# Mutating an antibody Fv against a clostridial YlmC/YmxH sporulation protein

The surface covered by this antibody comprised a short, largely hydrophobic helix, neighboring strands rich in aliphatic side chains, and loops bearing charged residues. It belonged to a sporulation protein of the YlmC/YmxH family from Clostridia. All structures and binding outcomes described here were computed, and none came from an assay.

Target sequence: MRLMELKGKEIINIYDGSRLGTLGEGDLIINVETGEIEALVLPGSRGLLSIWGRRQELVIPWEAVHKVGSEVITIDLGPP

Starting Fv: VH: QVQLQQPGAELVMPGASVKLSCKASGYTNPVHYYHWVKQRPGEGLEWIGEINAAIGRTNDNQKFKGKATLTVDKSSSTAYMQLSSLTSEDSAVYYCARADFVPSGYSVRWYWGQGTSVTVSS VL: DIQMTQSPSSLSASLGGKVTITCKASQDIDDYLAWYQHKPGKGPRLLIHYTDELEPGIPSRFSGSGSGRDYSFSISNLEPVDIATYYCLQYYDTYTFGAGTKLELK

The prefixes H: and L: mark the antibody's heavy and light chains, each numbered sequentially, and unprefixed residues belong to the target. Each variant was made from the working design, the best one up to that point.

1. Applied to the starting design, V to T at position H:108 strongly disfavored predicted binding. The valine had rested against I51 and W52 of the helix, whereas the variant could not be placed reliably on the target. Threonine is similar in shape, so the likely cost was a hydroxyl in hydrophobic surroundings. Valine was retained.

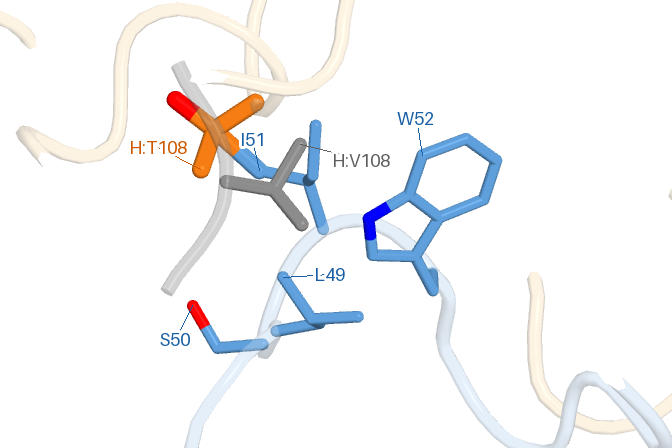
V to T at position H:108 beside I51 and W52, with the old side chain gray, the new one orange and target residues blue. Each close-up shows one of several predicted models, with close polar atoms joined by dashes; only those that persist from model to model count as bonds in the text.

2. Under D to N at position L:30, the modelled interface became neither stronger nor weaker. The neutral amide gave up the salt bridge to R46, and L:H49 and L:Y50 lost packing against the helix. These contacts apparently contributed little overall, and the working design stayed unchanged.

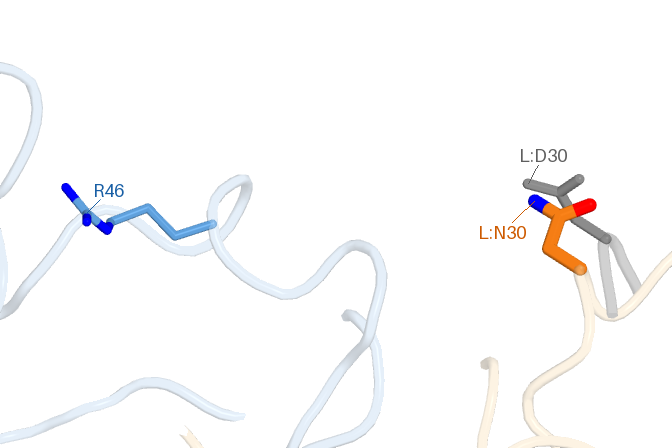
D to N at position L:30, shown with R46.

3. When Y to N at position H:33 and F to V at position H:101 were made, predicted binding was poorer. Both smaller residues still reached W52, but H:33 lost Q56 and its hydrogen bond to the E57 backbone, while H:101 lost L20, L58 and L77. Removing both rings probably left the interface underfilled, and the pair was discarded.

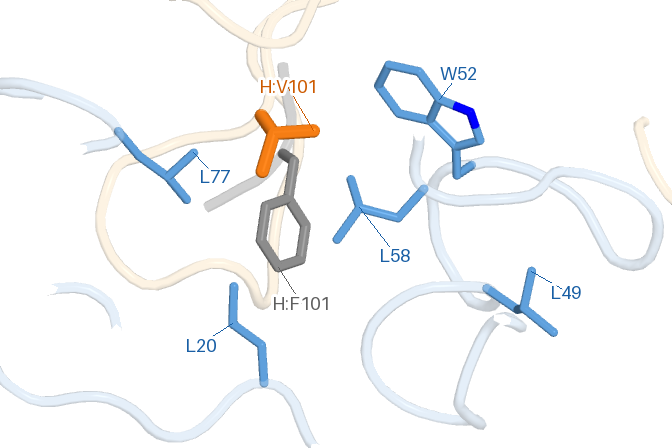
F to V at position H:101 among L20, W52, L58 and L77.

4. N to W at position H:29 with A to V at position H:99 amounted to a large predicted setback. Tryptophan kept the contact with L77 and added Y15 and G78, while valine lost alanine's marginal contact with W52. Packing on V59, I60 and P61 also diminished, suggesting that added bulk had displaced neighboring residues. Neither mutation was kept.

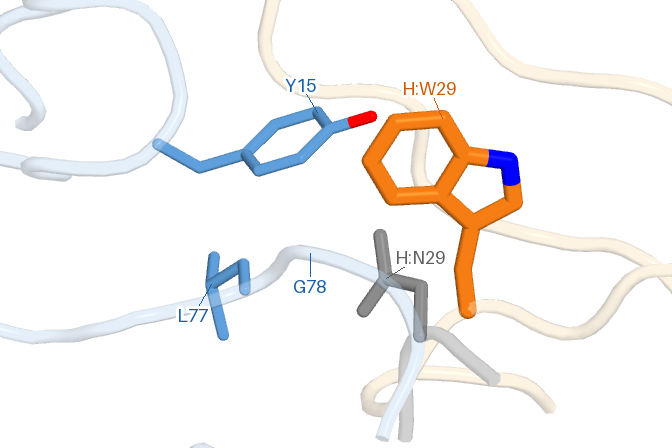
N to W at position H:29 near Y15, L77 and G78.

5. The main finding for N to D at position H:29 with Y to P at position H:106 was a greatly weakened predicted interaction. The asparagine had touched L77, and the tyrosine had lain against L20 and L48 while hydrogen-bonding to the L20 backbone. Proline lacks that reach and constrains a loop, but without a dependable model of the complex the cause remained uncertain. Both were dropped.

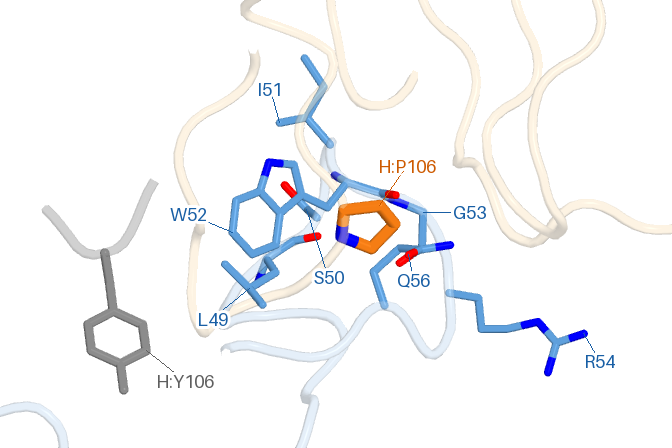
Y to P at position H:106, overlaid on the earlier pose, with L49 through R54.

6. Against the target, the variant with F to N at position H:101 and Y to W at position L:92 was predicted to perform far worse than the working design. Its placement was unresolved. The original L:Y92 had held R54 through packing and a backbone hydrogen bond, which tryptophan could in principle preserve. Asparagine among leucines and W52 seemed the likelier fault, although it was not tested alone. The variant was set aside.

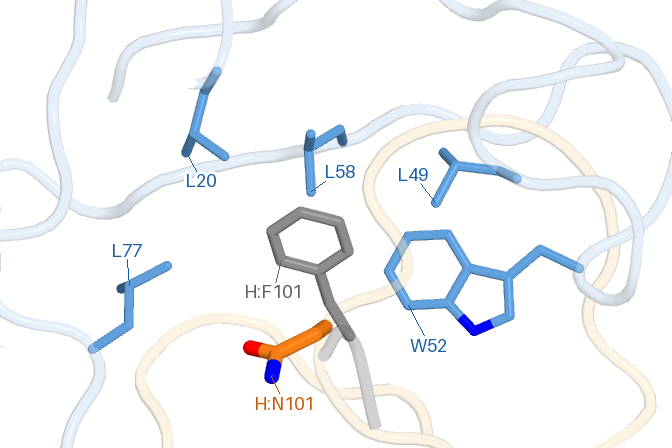
F to N at position H:101, overlaid on the earlier pose, with L20, W52, L58 and L77.

7. Applied to the working design, I to E at position H:55 and Y to W at position L:50 disfavored predicted binding. Glutamate kept I29, lost V59 and brought a negative charge close to E57. Tryptophan preserved neither the hydrogen bond to R46 nor the packing on S50. Repulsion and lost contacts could both have contributed, and neither mutation was adopted.

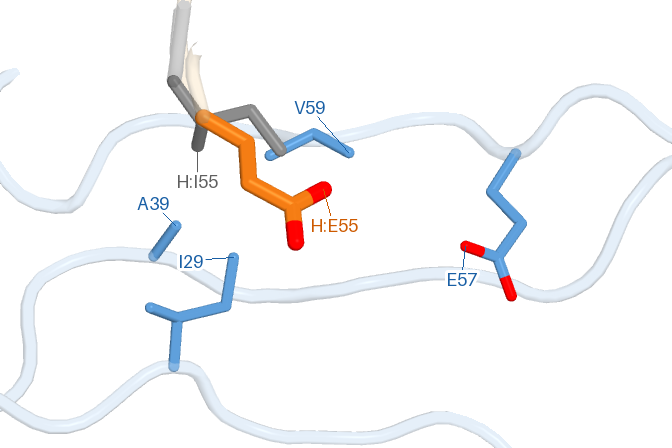
I to E at position H:55 near I29, E57 and V59.

8. Under F to A at position H:101 and V to F at position H:108, the modelled interface became much weaker. Both original residues had leaned on W52, and no trustworthy arrangement emerged for their replacements. A ring added at H:108 apparently could not stand in for the one removed from among L20, L58 and L77. The working design stood.

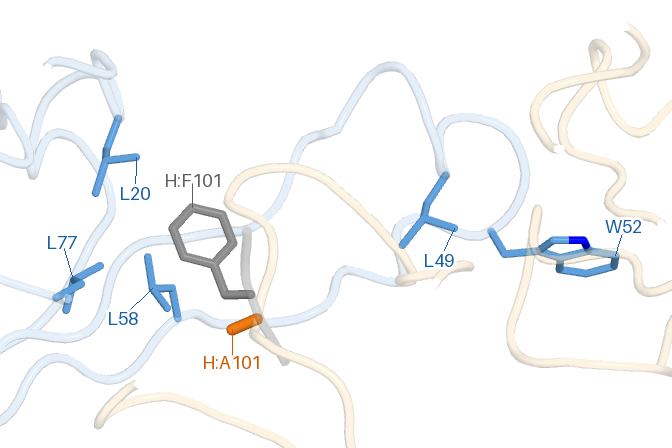
F to A at position H:101, shown with L20, W52, L58 and L77.

9. When S to Y at position H:104 and Y to L at position H:106 were made, expected binding was far poorer. The serine backbone had hydrogen-bonded to S18, and the tyrosine had engaged L20 and L48. Redistributing bulk may have disturbed this loop, CDR-H3, but the new contacts could not be established. The pair was rejected.

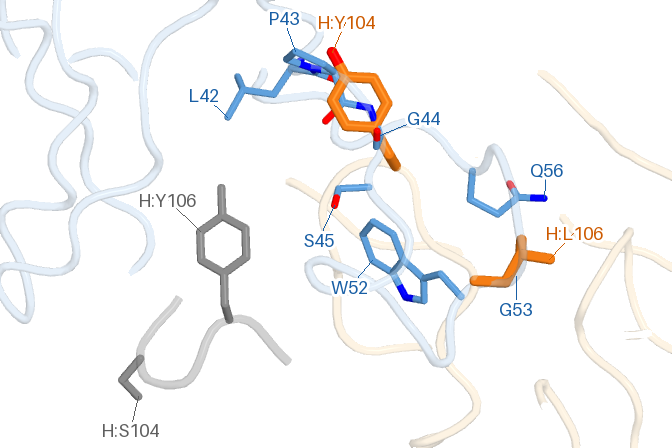
S to Y at position H:104 and Y to L at position H:106, overlaid on the earlier pose, with L42 through S45 and W52.

10. Y to W at position H:27 with D to W at position L:30 amounted to a neutral change in predicted binding. The new ring at H:27 met P79 as the old one had, while L:W30 found no lasting partner. As in variant 2, the R46 salt bridge appeared dispensable. Neither mutation was carried forward.

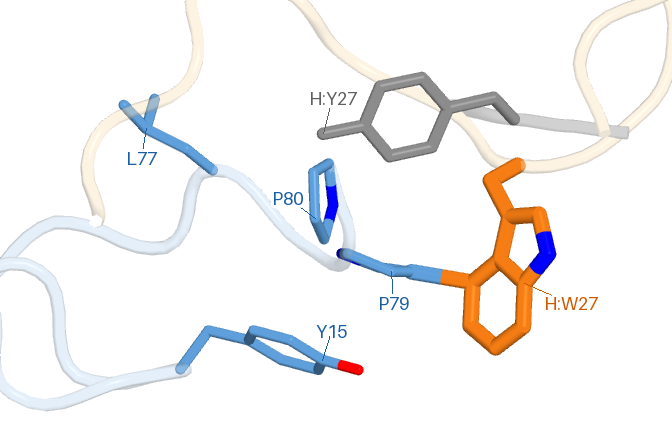
Y to W at position H:27 near Y15, L77, P79 and P80.

11. The main finding for S to T at position H:107 was a strengthened predicted interaction. Serine had made no consistent contact, whereas threonine grazed L48 and I51. Elsewhere, H:Y106 gained packing on S45 and the L:D30 salt bridge lapsed. The extra methyl group may have improved the fit against the helix or steadied the loop. This variant became the working design.

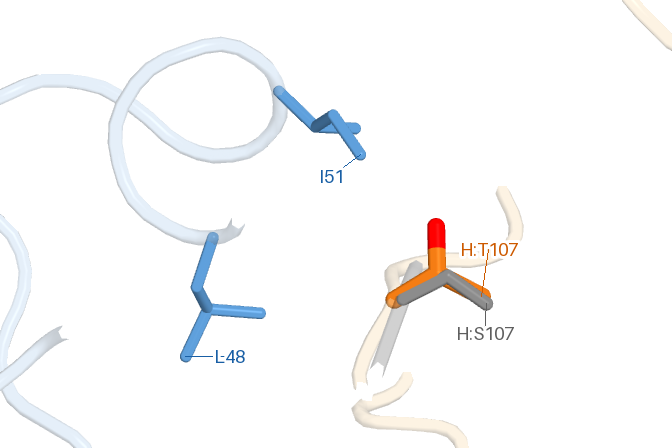
S to T at position H:107 beside L48 and I51.

12. Against the target, the variant with V to L at position H:31 and R to I at position H:57 was predicted to perform far worse than the new working design. Leucine kept I60 and L77 but exchanged V59 for L58. Isoleucine touched I29 in place of arginine's salt bridge to E57, and H:Y27 and H:Y33 lost hydrogen bonds to the target backbone. The new packing apparently failed to repay these polar losses, and the variant was discarded.

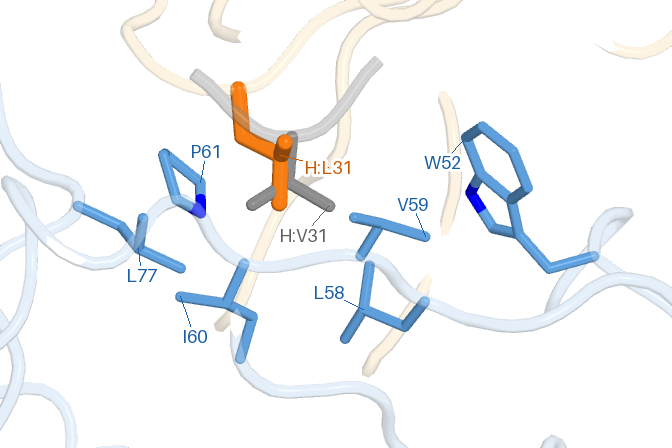
V to L at position H:31 among L58, V59, I60 and L77.

13. Applied to the working design, P to G at position H:30 and Y to L at position L:95 disfavored predicted binding. Glycine only brushed P61 and L77, where proline had packed, and leucine lost tyrosine's hydrogen bonds to Q56 and the W52 backbone. A looser loop, the missing hydroxyl or both could have been responsible. The original residues stayed.

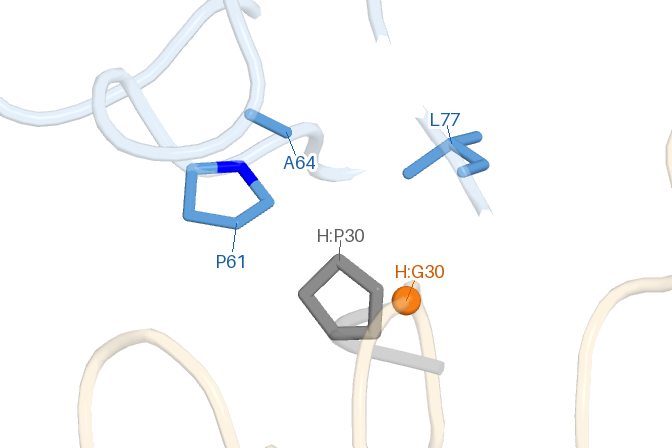
P to G at position H:30 near P61, A64 and L77.

14. Under V to L at position H:31 and Y to R at position L:91, the modelled interface became stronger. Leucine again held I60 and L77 and released V59. At L:91, contacts with S50 and G53 gave way to a hydrogen bond to the I51 backbone and a backbone-to-backbone bond with R54. H:W110 also gained a hydrogen bond to the I51 backbone. The contrast with variant 12 suggested that the partner mutations made the difference, leaving leucine's own effect unknown. Both mutations entered the working design.

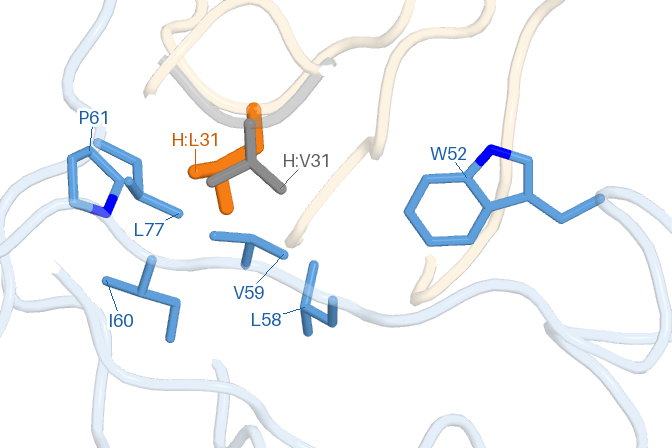
V to L at position H:31, shown with V59, I60 and L77.

15. When N to T at position H:52 and A to S at position H:54 were made, predicted binding was better. Threonine settled against V59, which asparagine had scarcely reached, and serine maintained the contact with P61. H:Y33 and H:Y106 gained hydrogen bonds to the backbones of V59 and S45, respectively. The pair plausibly improved the fit along the strand, and both were kept.

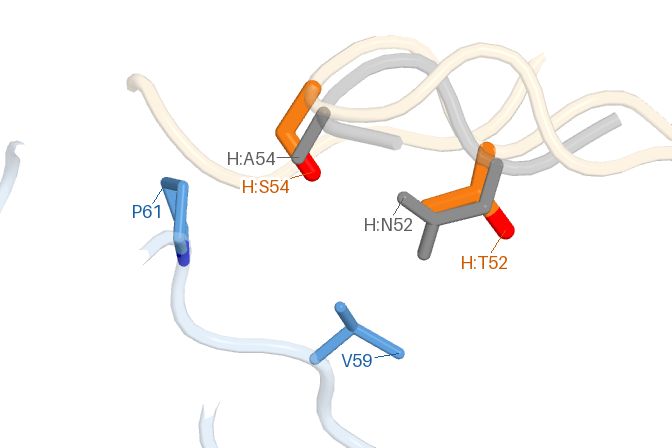
N to T at position H:52 and A to S at position H:54 beside V59 and P61.

Variant 15 was the best design overall, with far better predicted binding than the start and a confidently modelled interface. It had acquired H:L31, H:T52, H:S54, H:T107 and L:R91.

Final Fv: VH: QVQLQQPGAELVMPGASVKLSCKASGYTNPLHYYHWVKQRPGEGLEWIGEITASIGRTNDNQKFKGKATLTVDKSSSTAYMQLSSLTSEDSAVYYCARADFVPSGYTVRWYWGQGTSVTVSS VL: DIQMTQSPSSLSASLGGKVTITCKASQDIDDYLAWYQHKPGKGPRLLIHYTDELEPGIPSRFSGSGSGRDYSFSISNLEPVDIATYYCLQRYDTYTFGAGTKLELK

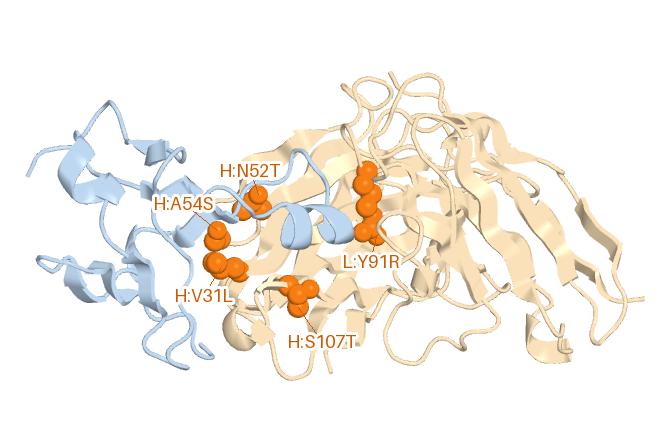
The final complex, with the target pale blue, the antibody pale orange and side chains that differ from the start as orange spheres.

The predictions favored a hydrophobic center, with aromatic H:F101 and H:Y106 against L20 and L48, and H:Y33 and a compact, nonpolar H:V108 against W52. Beside the helix they favored threonine at H:107, the only gain traced to a single mutation. Along the strands and L77, the preferred combination had proline at H:30, aliphatic residues at H:31 and H:55, and small hydroxyl-bearing residues at H:52 and H:54. Hydrogen bonds to the target backbone, including those from L:R91 and L:Y95, completed the interface, whereas H:27 and L:30 tolerated substitution.

The changes to avoid, inferred mostly from paired mutations, were polar or smaller residues in the hydrophobic center, added bulk at H:29 and H:99, and either placing an acid near E57 or removing the arginine at H:57.